Student: An exposed isoleucine sits on a strand at this site on our target, osmotically inducible protein C from Bacillaceae.

The target sequence is: MNFTMNKNSFSTQLEYGELTISGDETEGFRPFQLLVSAVAVCSGSVFRQIIDKKRISYKDIHISTTVIRDQEQSNKITDITVHFQLIGMNTSEDTIKKVMELTKRNCPIVQSVKDSIRVEETFELIAE

The starting nanobody is: QVQLVESGGGLVQAGGSLRLSCAASGRTSDTGVMGWFRQAPGKEREFVAAILWFVGTTYYADSVKGRFTISRDNAKNTVYLQMNSLKPEDTAVYYCAAGGEFQSSGRYLDLAYWGQGTQVTVSS

Predicted structure:
């Protein structure tokens, strides 16, 4: 990847398009939010792939994150909880727990950060 | 938008107990961290306790460890602060706060949602 300096940001050209990154949210996407997004969406994508392969029906999957940072360690991210709201998912909680365990093991981004960031994955089943 | 409503404040003698409640309403997916902060007259607002809603992990300021307990009721979207062995130094306005990000050092007030506060007064 190659990054070009702008006045208040850096930009790179990726396959999907230009990505502009800045510590200033008015000038680009913030680095810490990109890291959290990578963890969350990697988990979400792996979870969805497993669910689809099991032919489990659902209406929607909503993902939210909880992030713990430590200012005394340069505001490093110490914990990320990835919370899944599983809307209309037609299966048991026991099956979802097993899929969550597989998701964590098979997510490359979670595996890449696990020694520095405690990643937890939680869920709730929501009726249609 | 999340709304937070505190209750349970009041006047209590030193050594006594109070339980604070904070009910959350609105988009509760944004309340992955819920907690309590307090501010005494003429002092900075300080961290008291927090709970990570979805995993149950708790954090406490050193000044309240062993005396205060934070807990949750998932069905009511409510967090509680059980305050035991109260001291005059615990006298403050107690604020409930919630958000998706928390600084584990407890020095920050950058949680996105805040309640109006409830007064706790501990008489000697």
């Amino acid at each position: 990847m190659n990054f070009t300096m702008n006045k208040n940001s850096f930009s790179t050209q990726l396959e999907y398009g230009e990505l502009t990154i800045s510590g200033d949210e008015t000038e680009g996407f913030r680095p810490f939010q990109l890291l959290v997004s990578a963890v969350a969406v990697c988990s979400g994508s792996v979870f969805r792939q497993i669910i689809d392969k099991k032919r489990i029906s659902y209406k929607d999957i909503h993902i939210s994150t909880t992030v713990i940072r430590d200012q005394e360690q340069s505001n490093k991210i110490t914990d990320i909880t990835v919370h899944f709201q599983l809307i209309g998912m037609n299966t048991s909680e026991d099956t979802i727990k097993k899929v969550m365990e597989l998701t964590k093991r098979n997510c490359p981004i979670v595996q890449s950060v696990k020694d520095s960031i405690r990643v937890e994955e939680t869920f709730e089943l929501i009726a249609e | 938008q999340v709304q937070l409503v505190e209750s349970g404040g009041g006047l209590v003698q030193a050594g006594g107990s109070l339980r604070l409640s904070c009910a959350a309403s609105g988009r509760t997916s944004d309340t992955g961290v819920m907690g309590w902060f307090r501010q005494a007259p003429g002092k900075e607002r300080e961290f008291v306790a927090a709970i990570l809603w979805f995993v149950g992990t708790t954090y406490y300021a050193d000044s309240v460890k062993g005396r205060f307990t934070i807990s949750r009721d998932n069905a009511k979207n409510t967090v509680y602060l059980q305050m035991n062995s109260l001291k005059p130094e615990d006298t403050a306005v107690y604020y409930c706060a919630a958000g998706g990000e928390f600084q584990s050092s407890g020095r920050y007030l950058d949680l996105a949602y805040w309640g109006q506060g409830t007064q706790v007064t501990v008489s000697s």

How do they meet?

Tutor: These structures and binding effects may be believable, but all are computed, not measured. With each chain numbered sequentially, rather than by an antibody scheme, that isoleucine is I68. Binder L52 and F102 rest against it, while the CDR3 backbone hydrogen-bonds to the backbone of its neighbours, V67 and R69. Each mutant is compared with the incumbent, the best design so far.

Student: What about binder replacements L52K, T57D and E101Y? In CDR2, L52 touches target I68 and T57 grazes R118; in CDR3, E101 meets target F32 and salt-bridges R69.

Tutor: The mutant ranks lower, so the start stays. No reliable pose emerges, leaving the cause open.

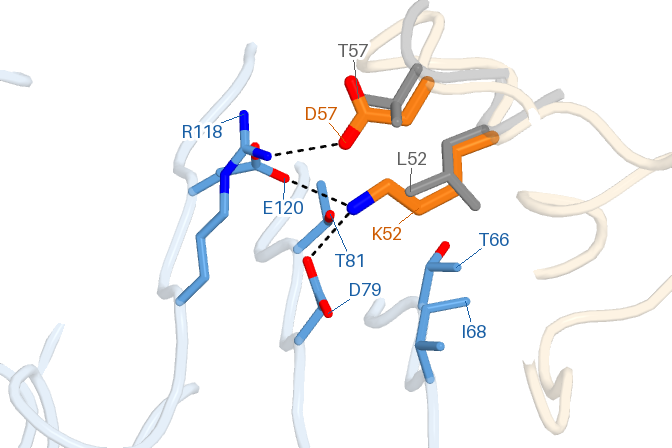
Binder L52K and T57D near target I68, D79 and R118, with old side chains gray, new ones orange and target residues blue. Dashes in these pictures mark polar contacts in a single prediction; a bond that most other predictions lack is treated as absent in the text.

Student: And S29T, F54Q and S105K? Binder F54 lies against target H83 and T122, S29 in CDR1 brushes H62, S64 and Q85, and S105 skims Q71 and E72.

Tutor: Together they are predicted to be damaging. The binder's placement is uncertain, but losing an aromatic face against histidine may contribute.

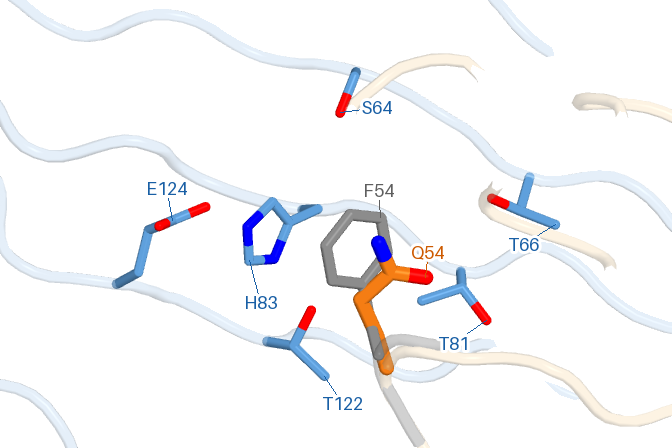
Binder F54Q near target H83 and T122.

Student: How about E101A, Q103G and L109F? Binder E101 pairs with target R69, while Q103 lies along it and hydrogen-bonds to N75 and the Q71 backbone. Binder L109 has no lasting contact.

Tutor: This ranks lower, without a dependable pose. Stripping two interacting side chains from CDR3 is a plausible cause.

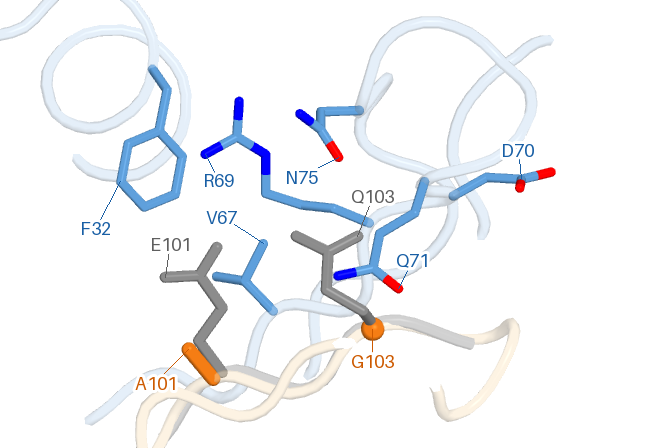
Binder Q103G and E101A near target F32, R69 and N75.

Student: What happens with E101D and S105T? Binder E101 contacts target F32 and R69, and S105 lightly touches Q71 and E72.

Tutor: The pair is predicted to be damaging, and the start remains the incumbent. No arrangement is convincing; perhaps aspartate keeps the charge but lacks the reach, or branched threonine disturbs the loop.

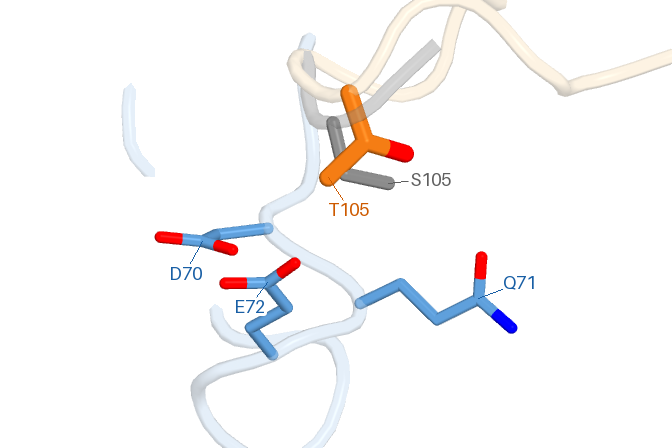
Binder S105T near target D70, Q71 and E72.

Student: And T57D, E101Y and G106S? Binder T57 grazes target R118, E101 meets F32 and R69, and G106 has no regular partner.

Tutor: The modelled interface improves, and all three carry forward. Binder D57 salt-bridges target R118, despite the like charge of nearby D79. Binder Y101 gives up the R69 bridge and lies against target F32 and V67, a hydrophobic patch that probably suits a ring. Binder S106 and S105 gain hydrogen bonds to target Q71 and D70, respectively. The earlier mutant with T57D and E101Y may therefore suffer from having L52K, lacking G106S, or both.

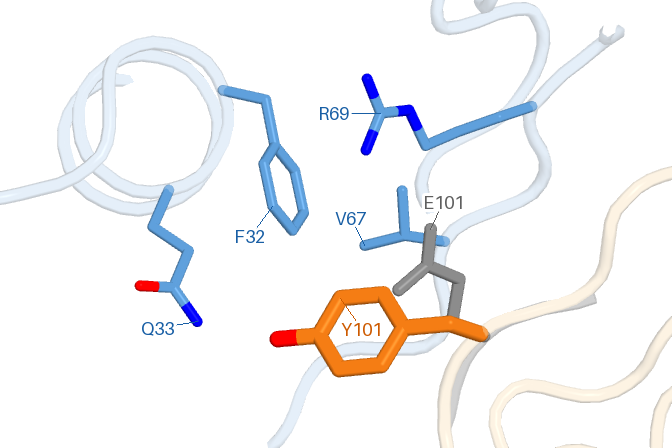
Binder E101Y near target F32, V67 and R69.

Student: What of S104R and L109I? Binder S104 pairs backbone to backbone with target R69; L109 makes no consistent contact.

Tutor: They are predicted to be advantageous and join the incumbent. Binder R104 keeps the backbone bond, lies against target I68, hydrogen-bonds to T78 and salt-bridges D79. Arginine's long stem and charged tip seem suited to a hydrophobic residue beside an acid. Binder I109 finds no partner, though an indirect contribution is possible.

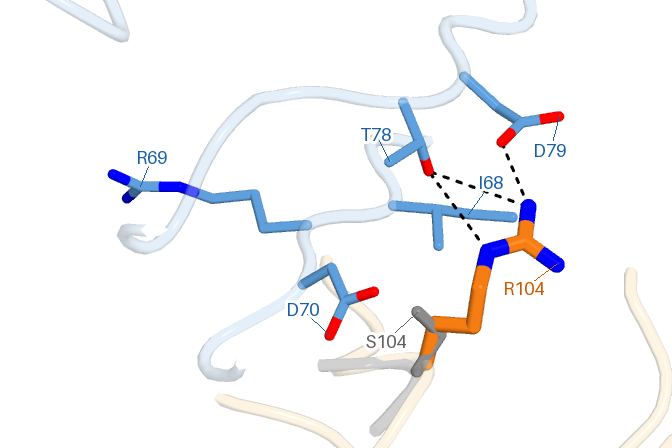
Binder S104R near target I68, T78 and D79.

Student: How do L52K, G100K and S105G fare? Binder L52 touches target I68, G100 bonds to the V67 backbone, and S105 now hydrogen-bonds to D70 and E72.

Tutor: They rank far lower, with no trustworthy pose. Losing serine's hydroxyl or putting charge beside target I68 could be responsible.

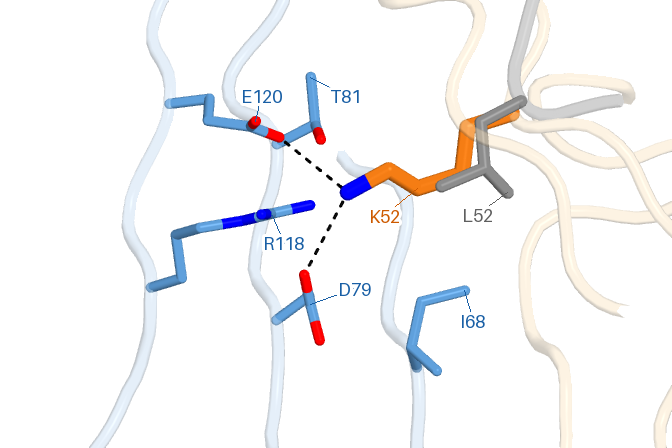
Binder L52K near target I68, D79 and E120.

Student: And G32Y with R104V? Binder G32 skims target T66, while R104 engages I68, R69, T78 and D79.

Tutor: That is predicted to be severely damaging. The geometry is unresolved, but valine cannot replace arginine's salt bridge, and tyrosine may crowd the space around glycine.

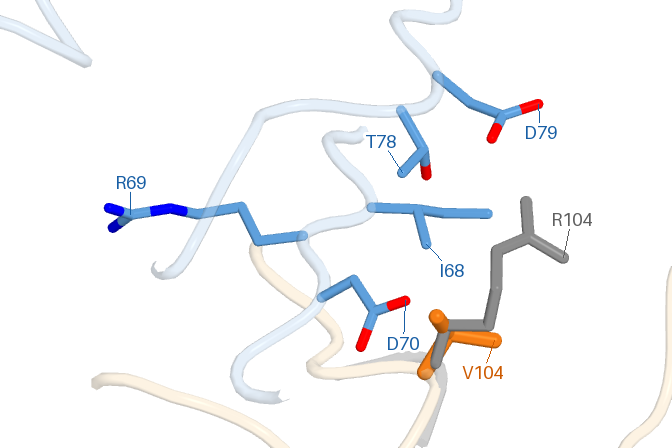
Binder R104V near target I68, T78 and D79.

Student: What about L52Y and Y101A? Binder L52 rests on target I68, and Y101 on F32 and V67.

Tutor: The modelled interface deteriorates sharply. Binder Y52 reaches target T66, I68, D79 and T81, hydrogen-bonding to the last, but A101 only grazes V67. The added contacts apparently cannot offset the lost ring, or bring strain of their own.

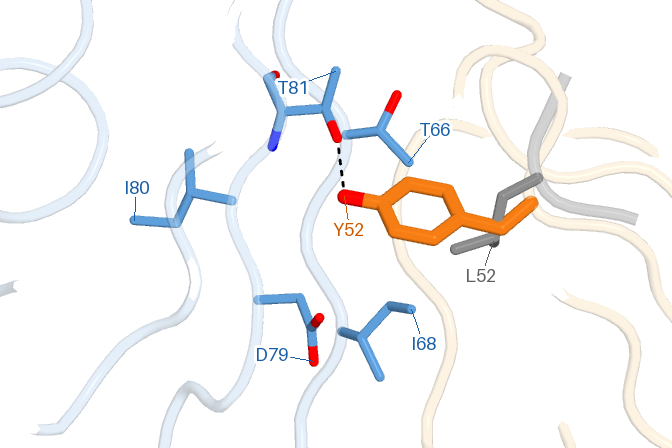
Binder L52Y near target T66, I68, D79 and T81.

Student: And G100L with F102L? Both binder positions bond to the target's V67 backbone; F102 also bonds to R69 and leans on I68.

Tutor: This mutant ranks lower. The leucines keep the same partners, so the contacts do not explain it.

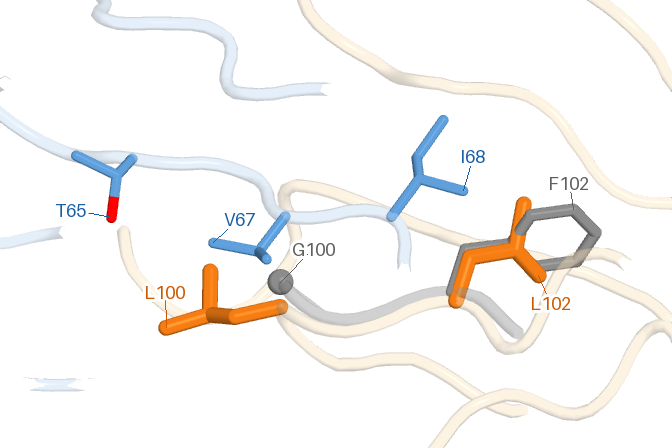
Binder F102L and G100L near target T65, V67 and I68.

Student: What comes of V55P, R104S and Y108R? Binder V55 touches target E120, R104 spans I68, R69, T78 and D79, and Y108 now just brushes Q71.

Tutor: The modelled interface deteriorates. Binder R108 and Y101 gain hydrogen bonds to target Q71 and Q33, respectively, but P55 merely skims T81 and S104 holds only R69. Lost packing and the missing salt bridge probably outweigh the gains.

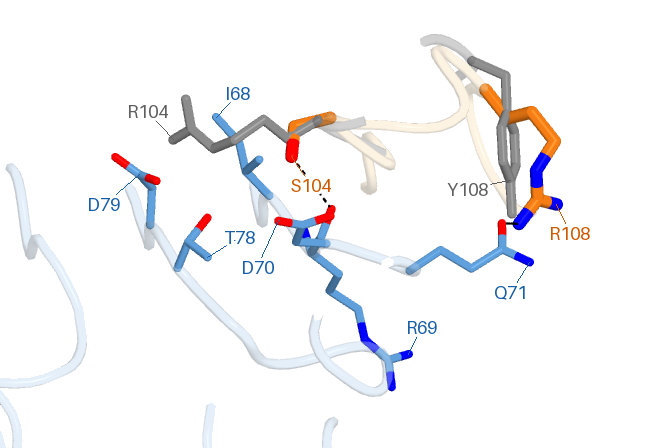
Binder R104S and Y108R near target R69, Q71 and D79.

Student: How about T31M, F54W and G100K? Binder T31 has no stable contact, F54 meets target H83 and T122, and G100 bonds to the V67 backbone.

Tutor: This ranks higher and becomes the incumbent. Binder W54 keeps both partners and extends to target E124, while K100 retains the backbone bond and M31 stays unengaged. The broader ring plausibly covers these strands better, although no mutant isolates it.

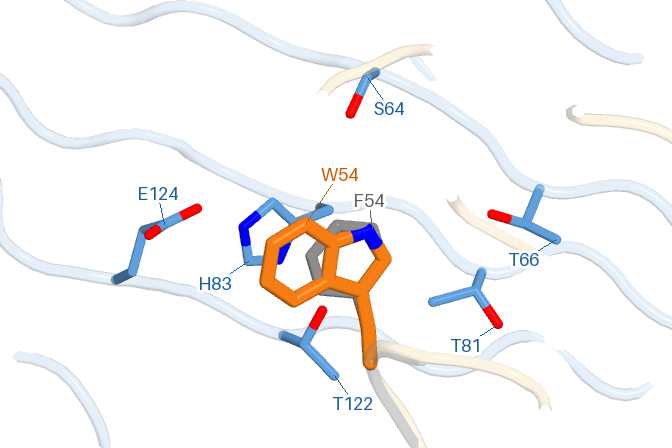
Binder F54W near target H83, T122 and E124.

Student: And L52K with L111A? Binder L52 sits against target I68; L111 has no persistent target partner.

Tutor: They are predicted to be damaging. Yet binder K52 still touches target I68 and salt-bridges D79 and E120, and S105 gains a hydrogen bond to target E72. Stripping water from lysine may cost more than the bridges repay, which fits every L52K mutant, though each has other replacements.

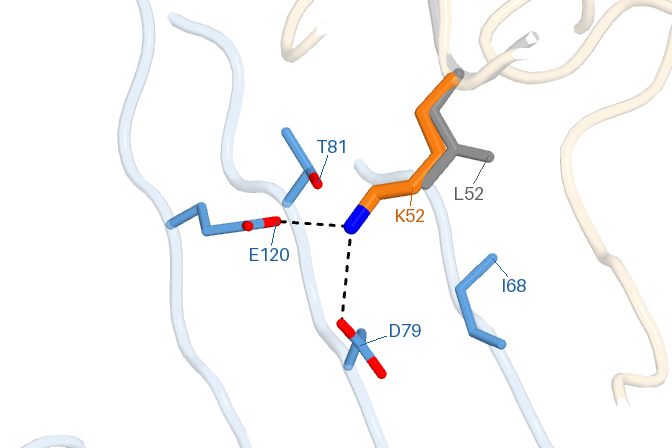
Binder L52K near target I68, D79 and E120.

Student: What about F102S and Y108T? Binder F102 covers target I68 and pairs with the V67 and R69 backbone; Y108 grazes Q71.

Tutor: The mutant ranks far lower and cannot be placed reliably. Removing the ring may undermine the backbone pairing; the lower rank with leucine also fits a preference for phenylalanine.

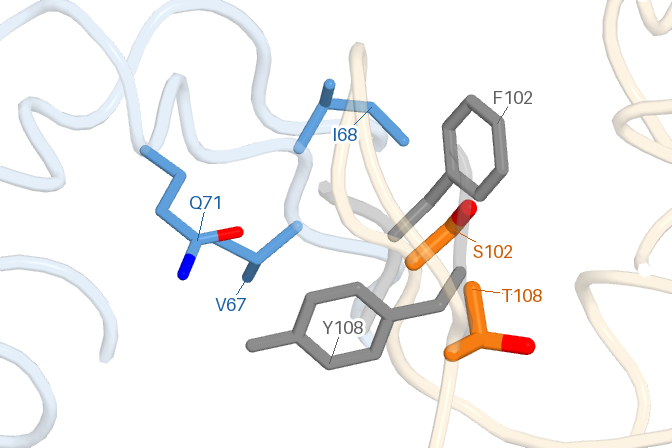
Binder F102S and Y108T near target V67, I68 and Q71.

Student: And G32P, Y101A and Q103T? Binder G32 brushes target T66, Y101 covers F32 and V67, and Q103 engages R69, Q71 and N75.

Tutor: These are predicted to be strongly damaging, with no credible pose. Both Y101A mutants fall far, suggesting that ring matters, but proline could distort CDR1 and threonine lacks glutamine's reach.

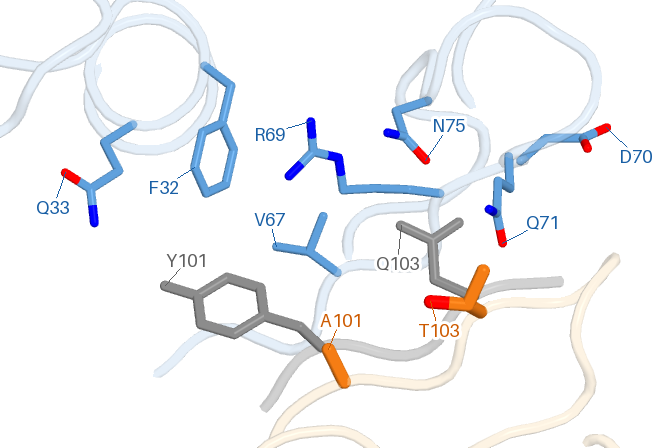
Binder Q103T and Y101A near target F32, V67, Q71 and N75.

Student: Which design ranks highest overall?

Tutor: The one carrying T31M, F54W, T57D, G100K, E101Y, S104R, G106S and L109I. It ranks far higher than the start, with moderate confidence in its predicted interface.

Its sequence is: QVQLVESGGGLVQAGGSLRLSCAASGRTSDMGVMGWFRQAPGKEREFVAAILWWVGDTYYADSVKGRFTISRDNAKNTVYLQMNSLKPEDTAVYYCAAGKYFQRSSRYIDLAYWGQGTQVTVSS

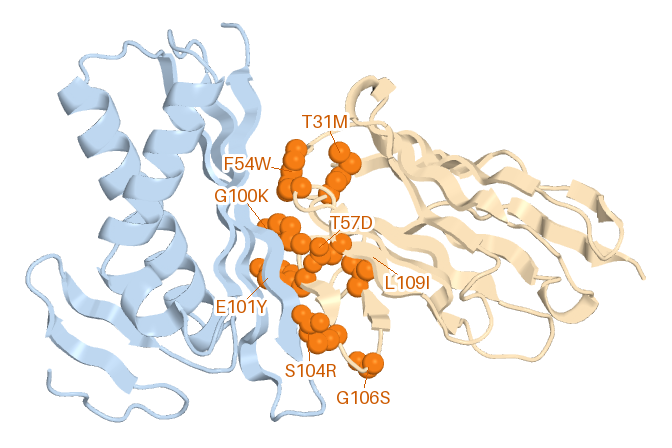
The final complex, with the target pale blue, the binder pale orange and side chains that differ from the start as orange spheres.

Student: What does this target want from a binder?

Tutor: The predictions favor a CDR3 whose backbone, at positions 100, 102 and 104, pairs with target V67 and R69. Along it, they favor tyrosine at 101 against target F32 and V67, phenylalanine at 102 over I68, glutamine at 103 reaching Q71 and N75, arginine at 104 reaching D79, and serine at 105 beside D70. In CDR2, they favor leucine at 52 against target I68, a broad aromatic at 54 over H83 and T122, valine at 55 beside E120, and an acid at 57 facing R118.

Because the replacements come in groups, these individual preferences are inferences. The predictions disfavor lysine at binder position 52, shrinking the side chains at 101 through 104 and, more tentatively, replacing the glycine at 32. They also argue against trading established packing for extra hydrogen bonds elsewhere.